# Nanobody changes against a YlbF family regulator, trial by trial

The target is a YlbF family regulator from Bacillota.

Target sequence: MDNVIEKTKNLIEVFEESDLIKNLDHYKKIVLDNQELLELINKYNTSNDDYEKVSLKVKINSYEEYKEYMKYYNELFYYVMDINKRFKKYTDVRGCHK

Starting nanobody: QVQLVESGGGSVQPGGSLRLSCVVSGYTSSIFGMGWFRQVPGKGLEWVSGIEIIFGNTYYADSVKGRFTISQDNAKNTVYLQMNSLKPEDTAMYYCAALAIGVSGSSLIYYWGKGTQVTVSS

Backbone model:
């Protein structure tokens, strides 16, 4: 039963020189260096008010570095979660996200 | 070295609920995503849910949307999967996984837990 997990580990090493991983790492560092954005994230994550959370999310979404980081995260997500693409396509019939 | 330990599996009747936990030890700041996979005997590994841990964005497979909720408690280095309205087809071994960027900044590392069994039967 561990064969699929071991193959997934091996697939990850294939991405070692990928521009996708480099770009994700680059924007991850820019995001973590922006204290104003991190404060907004902390407020969002600790809020109990649904209206406040919506407002904070809109403001977080205005940061270019957040959008770039999430773009590369989502692209990497599709590649490393390829096992689930067939299930999403099979159950959703649409299959495409963007 | 990062290690993941799942807990919270068990047997429940259809319509029941379970909460899975995944405790991360041997922390590395290079972890940027965590999630849950499941495996049904005779089938391949199926992605269930994920969380991007810097911003807290959550993701779900269509088959679990509206029933399962992924969340995190960074103070405890723990990711949770709240599973409500469980169905017999949710029966599987559930694995926690973490994604990290390698030291070079150009490689990806997966960490896996050993799994916790979830059984939904009447």
């Amino acid at each position: 039963m561990d064969n699929v997990i071991e193959k997934t580990k091996n697939l990850i090493e294939v991405f070692e020189e990928s521009d996708l991983i480099k770009n994700l790492d680059h924007y991850k560092k820019i995001v973590l260096d922006n204290q104003e954005l991190l404060e907004l994230i902390n407020k969002y994550n600790t809020s109990n008010d649904d209206y406040e959370k919506v407002s904070l999310k809109v403001k977080i979404n205005s940061y270019e570095e957040y959008k770039e980081y999430m773009k590369y995260y989502n692209e990497l997500f599709y590649y490393v979660m390829d096992i689930n693409k067939r299930f999403k396509k099979y159950t959703d019939v649409r299959g495409c996200h963007k | 070295q990062v290690q993941l330990v799942e807990s919270g599996g068990g047997s429940v009747q259809p319509g029941g609920s379970l909460r899975l936990s995944c405790v991360v030890s041997g922390y590395t700041s290079s972890i940027f995503g965590m999630g849950w996979f499941r495996q049904v005997p005779g089938k391949g590994l199926e992605w269930v849910s994920g969380i991007e841990i810097i911003f807290g964005n959550t993701y779900y497979a269509d088959s679990v949307k509206g029933r399962f909720t992924i969340s995190q408690d960074n103070a405890k280095n723990t990711v949770y999967l709240q599973m409500n309205s469980l169905k017999p087809e949710d029966t599987a071994m559930y694995y926690c996984a973490a994604l990290a960027i390698g030291v070079s900044g150009s490689s990806l590392i997966y960490y896996w837990g050993k799994g916790t069994q979830v059984t939904v039967s009447s």

Structures and outcomes alike are computed by models, and no experiment has checked any of them.

## 1. Trial 1: F55A/I101L

Residues are numbered sequentially along each chain, not by an antibody scheme. The starting design is the first reference. Its F55, in CDR2, sits among the target's V31, L37, I41, I60, Y66 and Y69. Its I101, in CDR3, rests against L24 and D25.

With F55A/I101L, the predicted affinity of the binder for the target falls sharply, so the starting design remains the reference. The model gives no trustworthy placement for either new side chain. A likely reason is that alanine is far too small to replace a phenylalanine surrounded by mostly nonpolar residues. I101L is a much milder swap, but the pair does not show what it contributes.

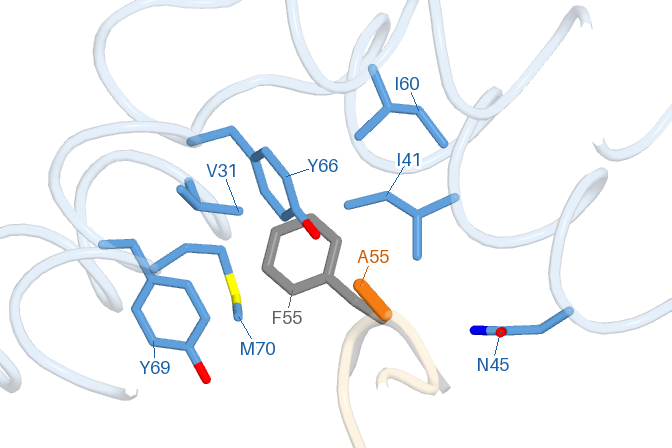
Close-up of F55A, with the old side chain in gray, the new one in orange and target residues in blue, including V31, I41, Y66 and Y69. These views use one predicted model apiece and draw its polar contacts as dashes; the text counts only contacts that most of the models share.

## 2. Trial 2: Y59S/L108V

Y59, in CDR2, lies against the target's Y73 and hydrogen-bonds to N74. L108, in CDR3, rests on L76.

Here Y59S/L108V is examined. Binding to the target is predicted to be about the same with it, and the reference does not change. S59 keeps only a slight touch on F77, while V108 holds L76 and also reaches I21. The small nonpolar gain at 108 may offset what is lost at 59, though the pair cannot confirm that.

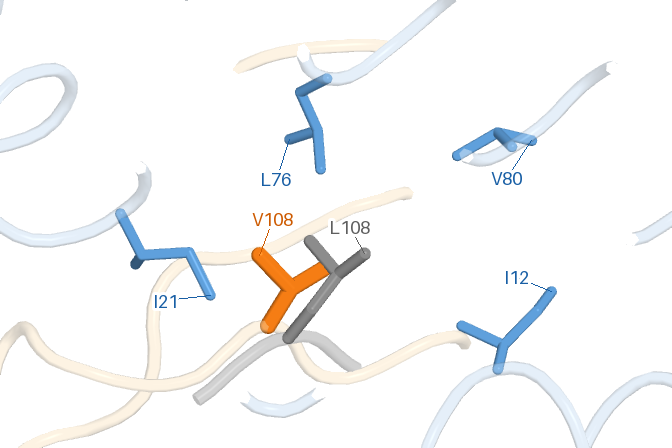
Close-up of L108V, with the target's I12, I21, L76 and V80.

## 3. Trial 3: F55Y/G105A

F55 is again in its starting surroundings of V31, L37, I41, I60, Y66 and Y69. G105, in CDR3, makes only light contact with I21, K22 and D25.

If F55Y/G105A is engineered into this binder, the target is predicted to find it a much looser partner. The starting design stays in place. Neither new residue is placed with confidence. Tyrosine keeps the aromatic ring but adds a polar hydroxyl, which may sit poorly among nonpolar neighbours. G105A could also contribute.

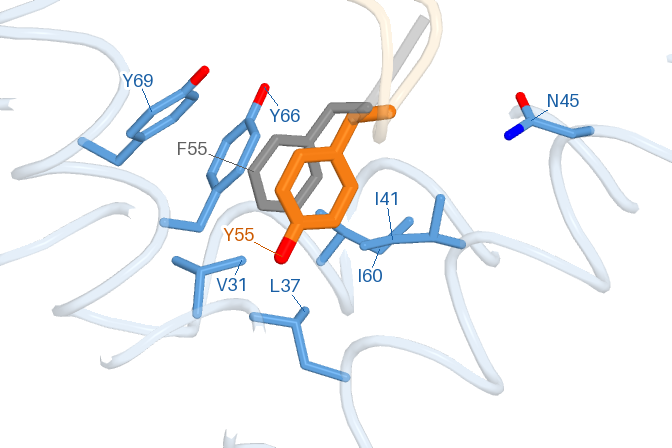
Close-up of F55Y laid onto the earlier design's pose, with the target's V31, L37, I41, Y66 and Y69 among the residues drawn.

## 4. Trial 4: E52L/G105Y

E52, in CDR2, hydrogen-bonds to the target's Y69 and also lies against Y69, M70 and Y73. G105 has the same light contacts as before.

Introducing E52L/G105Y into the binder decreases its predicted affinity for the target, and the reference is kept. The model settles on no reliable position for L52 or Y105. Leucine's side chain cannot form the hydrogen bond that glutamate makes with Y69, which may explain part of the loss. The bulky tyrosine in place of glycine may explain some too.

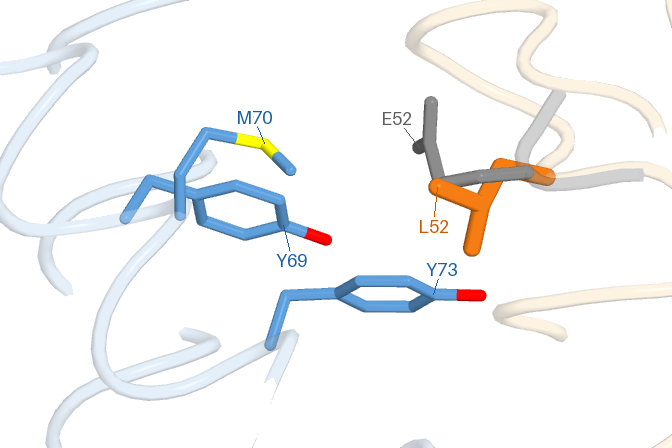
Close-up of E52L, with the target's Y69, M70 and Y73.

## 5. Trial 5: Y59D/G105K

Y59 still touches Y73 and hydrogen-bonds to N74, and G105 still lies lightly near I21, K22 and D25.

With Y59D/G105K, the binder's affinity for the target is predicted to fall, and the starting design is still the reference. Neither replacement has a dependable modelled position. Since Y59S sits in a pair that costs little, losing the tyrosine may not be the whole story. The new charges, negative at 59 and positive at 105, are the plainer suspects, but the trial does not separate them.

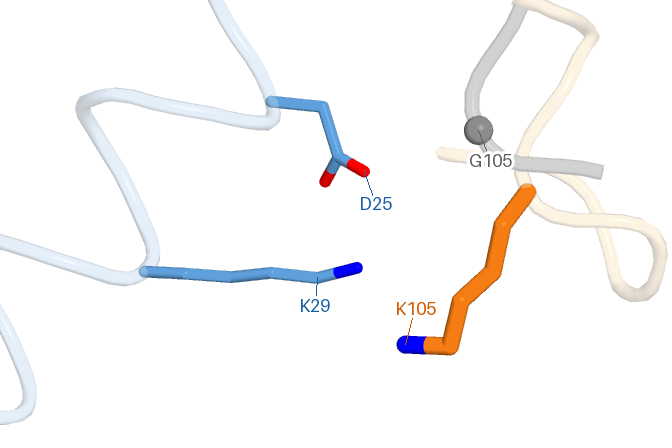
Close-up of G105K laid onto the earlier design's pose, with the target's D25 and K29.

## 6. Trial 6: S106G/Y110L

Both positions are in CDR3. The side chain of S106 hydrogen-bonds to the backbone of the target's E16, and the residue also touches K22. Y110 lies against T8, I12 and V80.

Here S106G/Y110L is examined. Binding to the target is predicted to be enhanced by it, and this design becomes the new reference. G106 gives up the hydrogen bond and keeps only light contacts around E16 to K22, while L110 stays on I12. Elsewhere, the backbone of L45 gains a hydrogen bond to N84, Y59 reaches F77 and L99 reaches V80. Leucine's fully nonpolar side chain plausibly suits I12, but the gains elsewhere may matter as much, and the two changes are not separated.

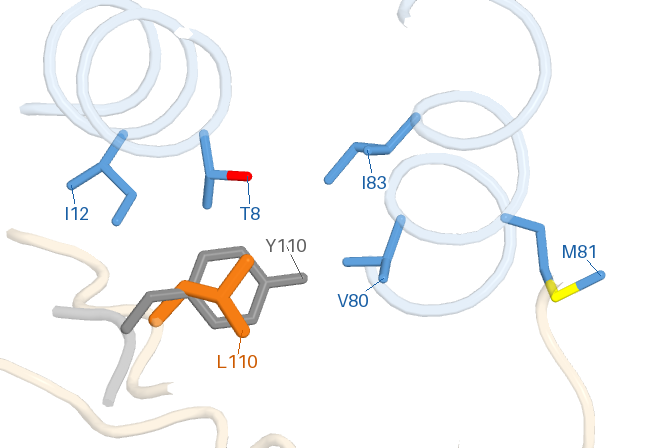
Close-up of Y110L, with the target's T8, I12, V80, M81 and I83.

## 7. Trial 7: E52F/L108Y

In the new reference, E52 keeps its hydrogen bond to Y69 and its contacts with Y69, M70 and Y73. L108 now rests on F15, I21 and L76.

If E52F/L108Y is engineered into this binder, the target is predicted to find it a far looser partner. The trial 6 design remains the reference. The model commits to no position for either aromatic residue. As with E52L, the replacement at 52 has no group to hydrogen-bond to Y69. At 108, a larger and more polar side chain replaces leucine beside nonpolar residues, so either change could be costly.

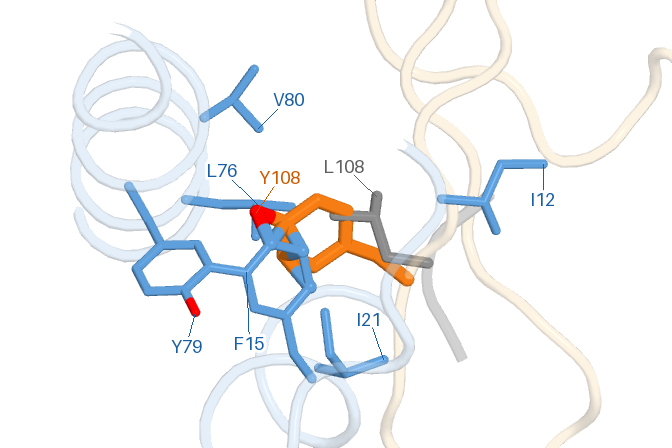
Close-up of L108Y, with the target's I12, F15, I21, L76, Y79 and V80.

## 8. Trial 8: F55Y/L108I

F55 is surrounded by V31, L37, I41, Y66 and Y69, and L108 by F15, I21 and L76.

Introducing F55Y/L108I into the binder greatly decreases its predicted affinity for the target, and the reference holds. No confident placement comes out for either residue. L108I exchanges one nonpolar side chain for another of the same size, so the added hydroxyl at 55 is the likelier cause. F55Y also appears in trial 3, with a different partner and a similar result.

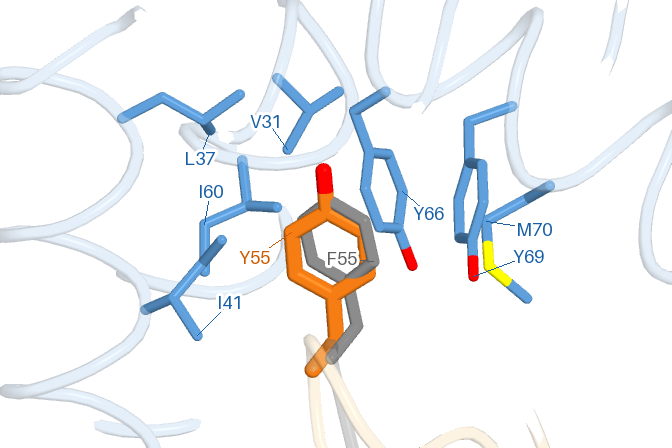
Close-up of F55Y, with the target's V31, L37, I41, I60, Y66, Y69 and M70.

## 9. Trial 9: N57L/I101R

N57, in CDR2, lies against the target's M70. I101, in CDR3, touches D25.

With N57L/I101R, the predicted affinity of the binder for the target drops steeply, and the trial 6 design is retained. Neither new side chain is modelled with confidence. Arginine carries a charge opposite to that of D25, yet any attraction does not rescue the pair. Leucine, for its part, loses the polar amide of asparagine. Which change does more harm is unclear.

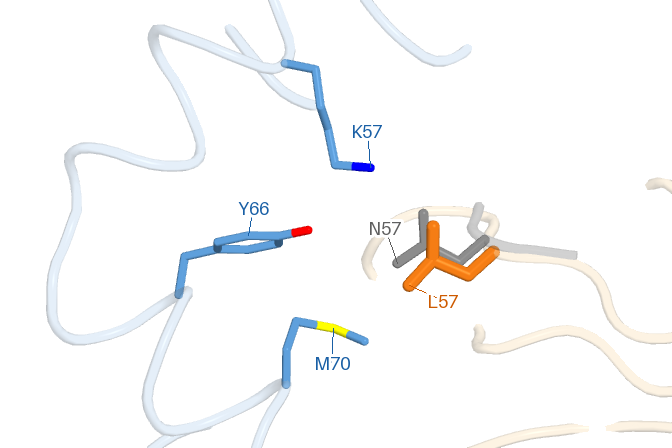
Close-up of N57L, with the target's K57, Y66 and M70.

## 10. Trial 10: G102S/L108A

G102, in CDR3, has no steady contact with the target. L108 rests on F15, I21 and L76.

Here G102S/L108A is examined. Binding to the target is predicted to be enhanced by it, and the design becomes the reference. S102 still touches nothing steadily. A108 forms a backbone-to-backbone hydrogen bond with F15 and stays against F15 and I21, while L99 picks up L76. In exchange, the S29 backbone hydrogen bond to K28 and the W112 contact with I5 disappear. The smaller alanine may let the two backbones come together, though the part played by G102S is unknown.

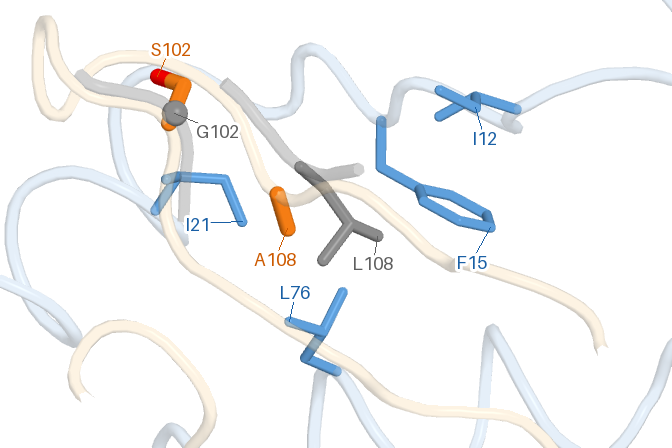
Close-up of L108A and G102S, with the target's I12, F15, I21 and L76.

## 11. Trial 11: S29N/F55L

S29, in CDR1, only grazes K28 in this reference. F55 contacts V31, L37, I41, I60, Y66 and Y69.

If S29N/F55L is engineered into this binder, the target is predicted to find it a much looser partner, and the trial 10 design stays the reference. N29 touches K28 as lightly as serine does. L55 meets only Y44, I60 and Y66, and contacts made by I54, N57 and W112 are lost as well. Leucine is nonpolar but smaller than phenylalanine and not aromatic, which probably leaves the site poorly filled.

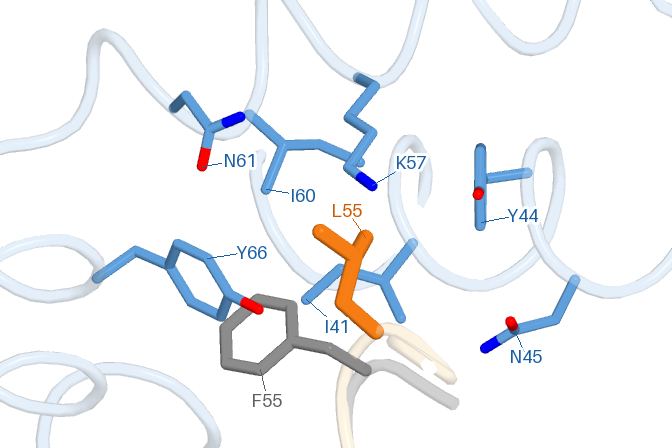
Close-up of F55L, with the target's I41, Y44, N45, K57, I60, N61 and Y66.

## 12. Trial 12: F32I/G56S

F32, in CDR1, lies against L24, K28, Y73 and L76. G56, in CDR2, has no steady contact with the target.

Introducing F32I/G56S into the binder increases its predicted affinity for the target, and this design is the new reference. I32 keeps L24, K28 and Y73 but lets go of L76, which A108 now touches. S56 gains a hydrogen bond to N45, and the S29 backbone again bonds to K28. Contacts from I54 to K28 and from W112 to T8 are lost. Serine offers N45 a polar partner that glycine's side chain cannot, a plausible source of the gain, though the effect of F32I is not isolated.

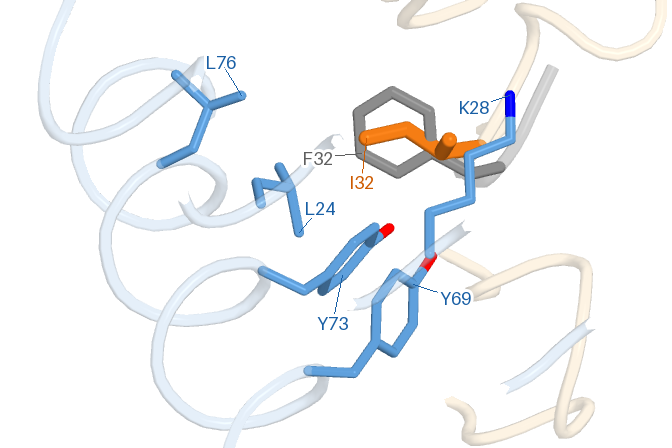
Close-up of F32I, with the target's L24, K28, Y69, Y73 and L76.

## 13. Trial 13: E52V/F55Q

E52 hydrogen-bonds to Y69 and touches Y69, M70 and Y73. F55 sits among V31, L37, I41, Y66 and Y69.

With E52V/F55Q, the binder's affinity for the target is predicted to fall steeply, so the trial 12 design stays the reference. V52 keeps only Y73, and Q55 has just Y66, by contact and a hydrogen bond. The hydrogen bonds from the S29 backbone to K28 and from N57 to K57 and Y66 also vanish. The likely reason is a polarity mismatch at both sites: a nonpolar residue where a hydrogen bond is made, and a polar one among nonpolar neighbours.

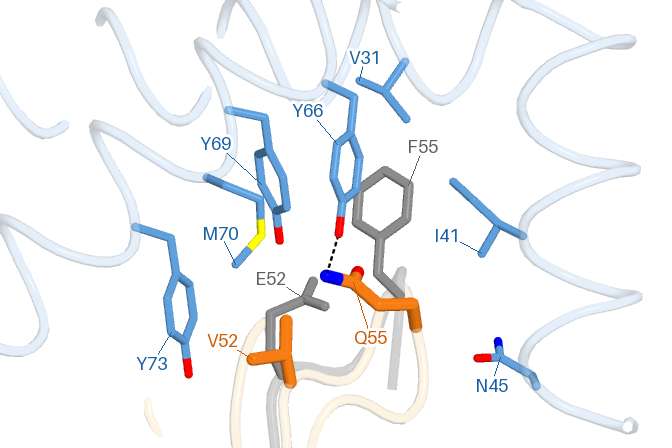
Close-up of F55Q and E52V, with the target's V31, I41, N45, Y66, Y69, M70 and Y73.

## 14. Trial 14: F55Y/I109V

F55 has the same five neighbours as in trial 13. I109, in CDR3, only brushes I12 and E13.

Here F55Y/I109V is examined. Binding to the target is predicted to be strongly diminished by it, and the reference is unchanged. Y55 now meets Y44, I60 and Y66, losing V31, L37, I41 and Y69. V109 touches the target just as lightly as isoleucine does. The I54 backbone gains a hydrogen bond to N45, while N57 loses its bond to K57. With so little altered at 109, the tyrosine hydroxyl is the probable cause.

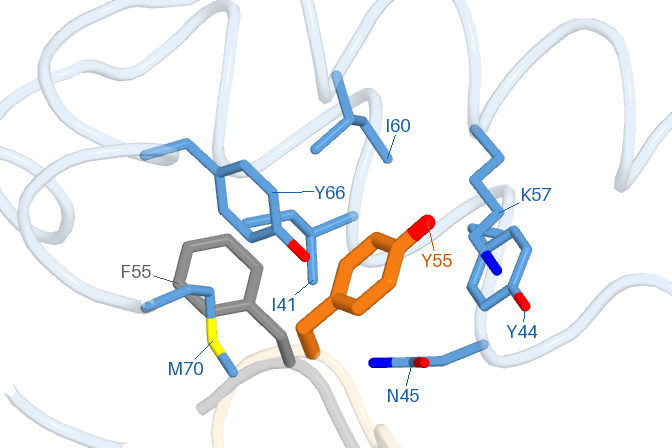
Close-up of F55Y, with the target's I41, Y44, N45, K57, I60, Y66 and M70.

## 15. Trial 15: F55I/Y111I

F55 again contacts V31, L37, I41, Y66 and Y69. Y111, in CDR3, rests on I12.

If F55I/Y111I is engineered into this binder, the target is predicted to find it a looser partner, and the trial 12 design is kept. I55 holds I41, Y66 and Y69, adds M70 and makes a backbone hydrogen bond to N45, but loses V31 and L37. I111 has no steady contact. The hydrogen bonds from S56 to N45 and from N57 to K57 are also gone. Isoleucine probably fills the site less fully than phenylalanine, and the lost tyrosine contact may add to the cost.

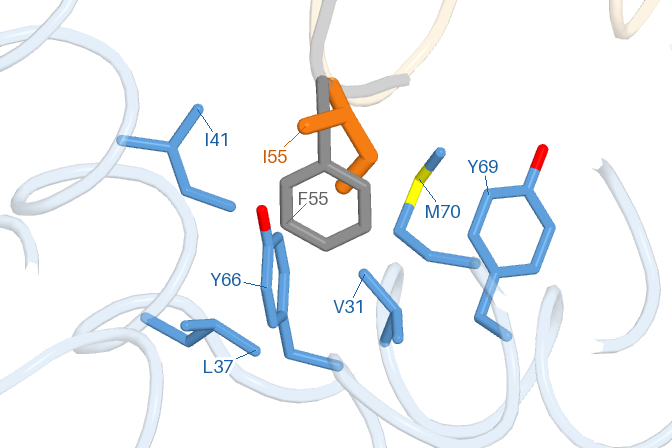
Close-up of F55I, with the target's V31, L37, I41, Y66, Y69 and M70.

## 16. Trial 16: F55L/Y111V

The two positions start from the same contacts as in trial 15.

Introducing F55L/Y111V into the binder greatly decreases its predicted affinity for the target, and the reference stands. L55 touches I41, Y44, K57, I60 and Y66 but misses V31, L37 and Y69. V111 reaches nothing steadily. Y95 and W112 gain I5, while S56, N57 and Y59 lose contacts with N45, M70 and Y73 respectively. Both replacements are smaller and lack an aromatic ring, which is the likeliest common reason.

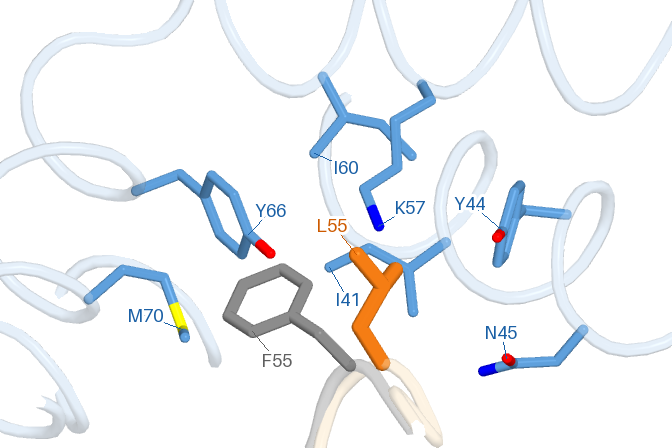
Close-up of F55L, with the target's I41, Y44, N45, K57, I60, Y66 and M70.

## 17. Trial 17: I32F/A108K

I32 touches L24, K28 and Y73. A108 shares a backbone-to-backbone hydrogen bond with F15 and rests on I21 and L76.

With I32F/A108K, the predicted affinity of the binder for the target falls, and the trial 12 design remains the reference. The whole pose shifts. F32 touches L24, D25, K28, Y69 and Y73, and K108 forms a salt bridge with E13 but loses F15, I21 and L76. F55 loses L37, and both L99 and L110 lose V80. One new salt bridge apparently does not repay those losses.

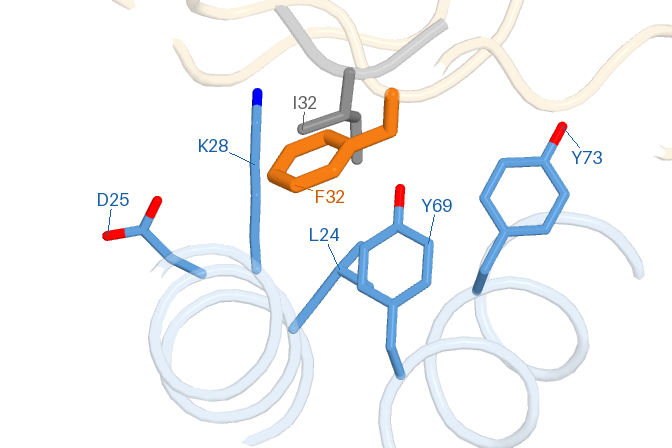
Close-up of I32F, with the target's L24, D25, K28, Y69 and Y73.

## The final design

The best design is the one from trial 12. It carries S106G/Y110L, G102S/L108A and F32I/G56S, and it is predicted to bind far better than the start, with moderate confidence in its modelled interface.

Final sequence: QVQLVESGGGSVQPGGSLRLSCVVSGYTSSIIGMGWFRQVPGKGLEWVSGIEIIFSNTYYADSVKGRFTISQDNAKNTVYLQMNSLKPEDTAMYYCAALAISVSGGSAILYWGKGTQVTVSS

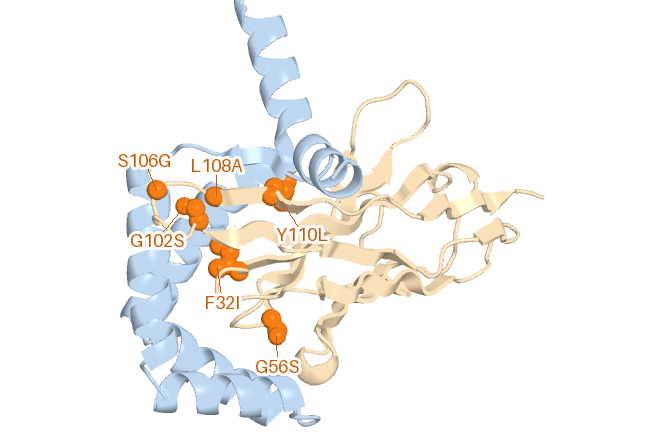
The whole final complex, with the target in pale blue, the binder in pale orange and the side chains that differ from the start as orange spheres.

## What this target wants from a binder

The predictions favor a nonpolar CDR2 anchor with polar contacts around it. Position 55 is the clearest case. Phenylalanine sits among V31, L37, I41, Y66 and Y69, and every pair that replaces it, with alanine, tyrosine, leucine, isoleucine or glutamine, is predicted to be worse. Smaller or more polar side chains are best avoided there.

Nearby, E52 is worth keeping for its hydrogen bond to Y69, since leucine, phenylalanine and valine all appear in losing pairs. N57 is probably best left polar, on thinner evidence. A serine at 56 can reach N45, and position 59 seems to tolerate serine better than aspartate, though the partner changes differ.

In CDR3, the predictions favor a small nonpolar residue at 108, where alanine allows a backbone hydrogen bond with F15, and a leucine at 110 near I12, E13, F15 and V80. Tyrosine and lysine at 108 both appear in losing pairs. Y111 is best kept on I12, and I101 kept nonpolar. Glycine at 105 is the cautious choice, because alanine, tyrosine and lysine all come with losses. In CDR1, isoleucine at 32 goes with the best design.

Most of these lessons come from paired changes, so position 55, tested most often and with the most varied partners, deserves the most trust. The others are good candidates for testing one change at a time.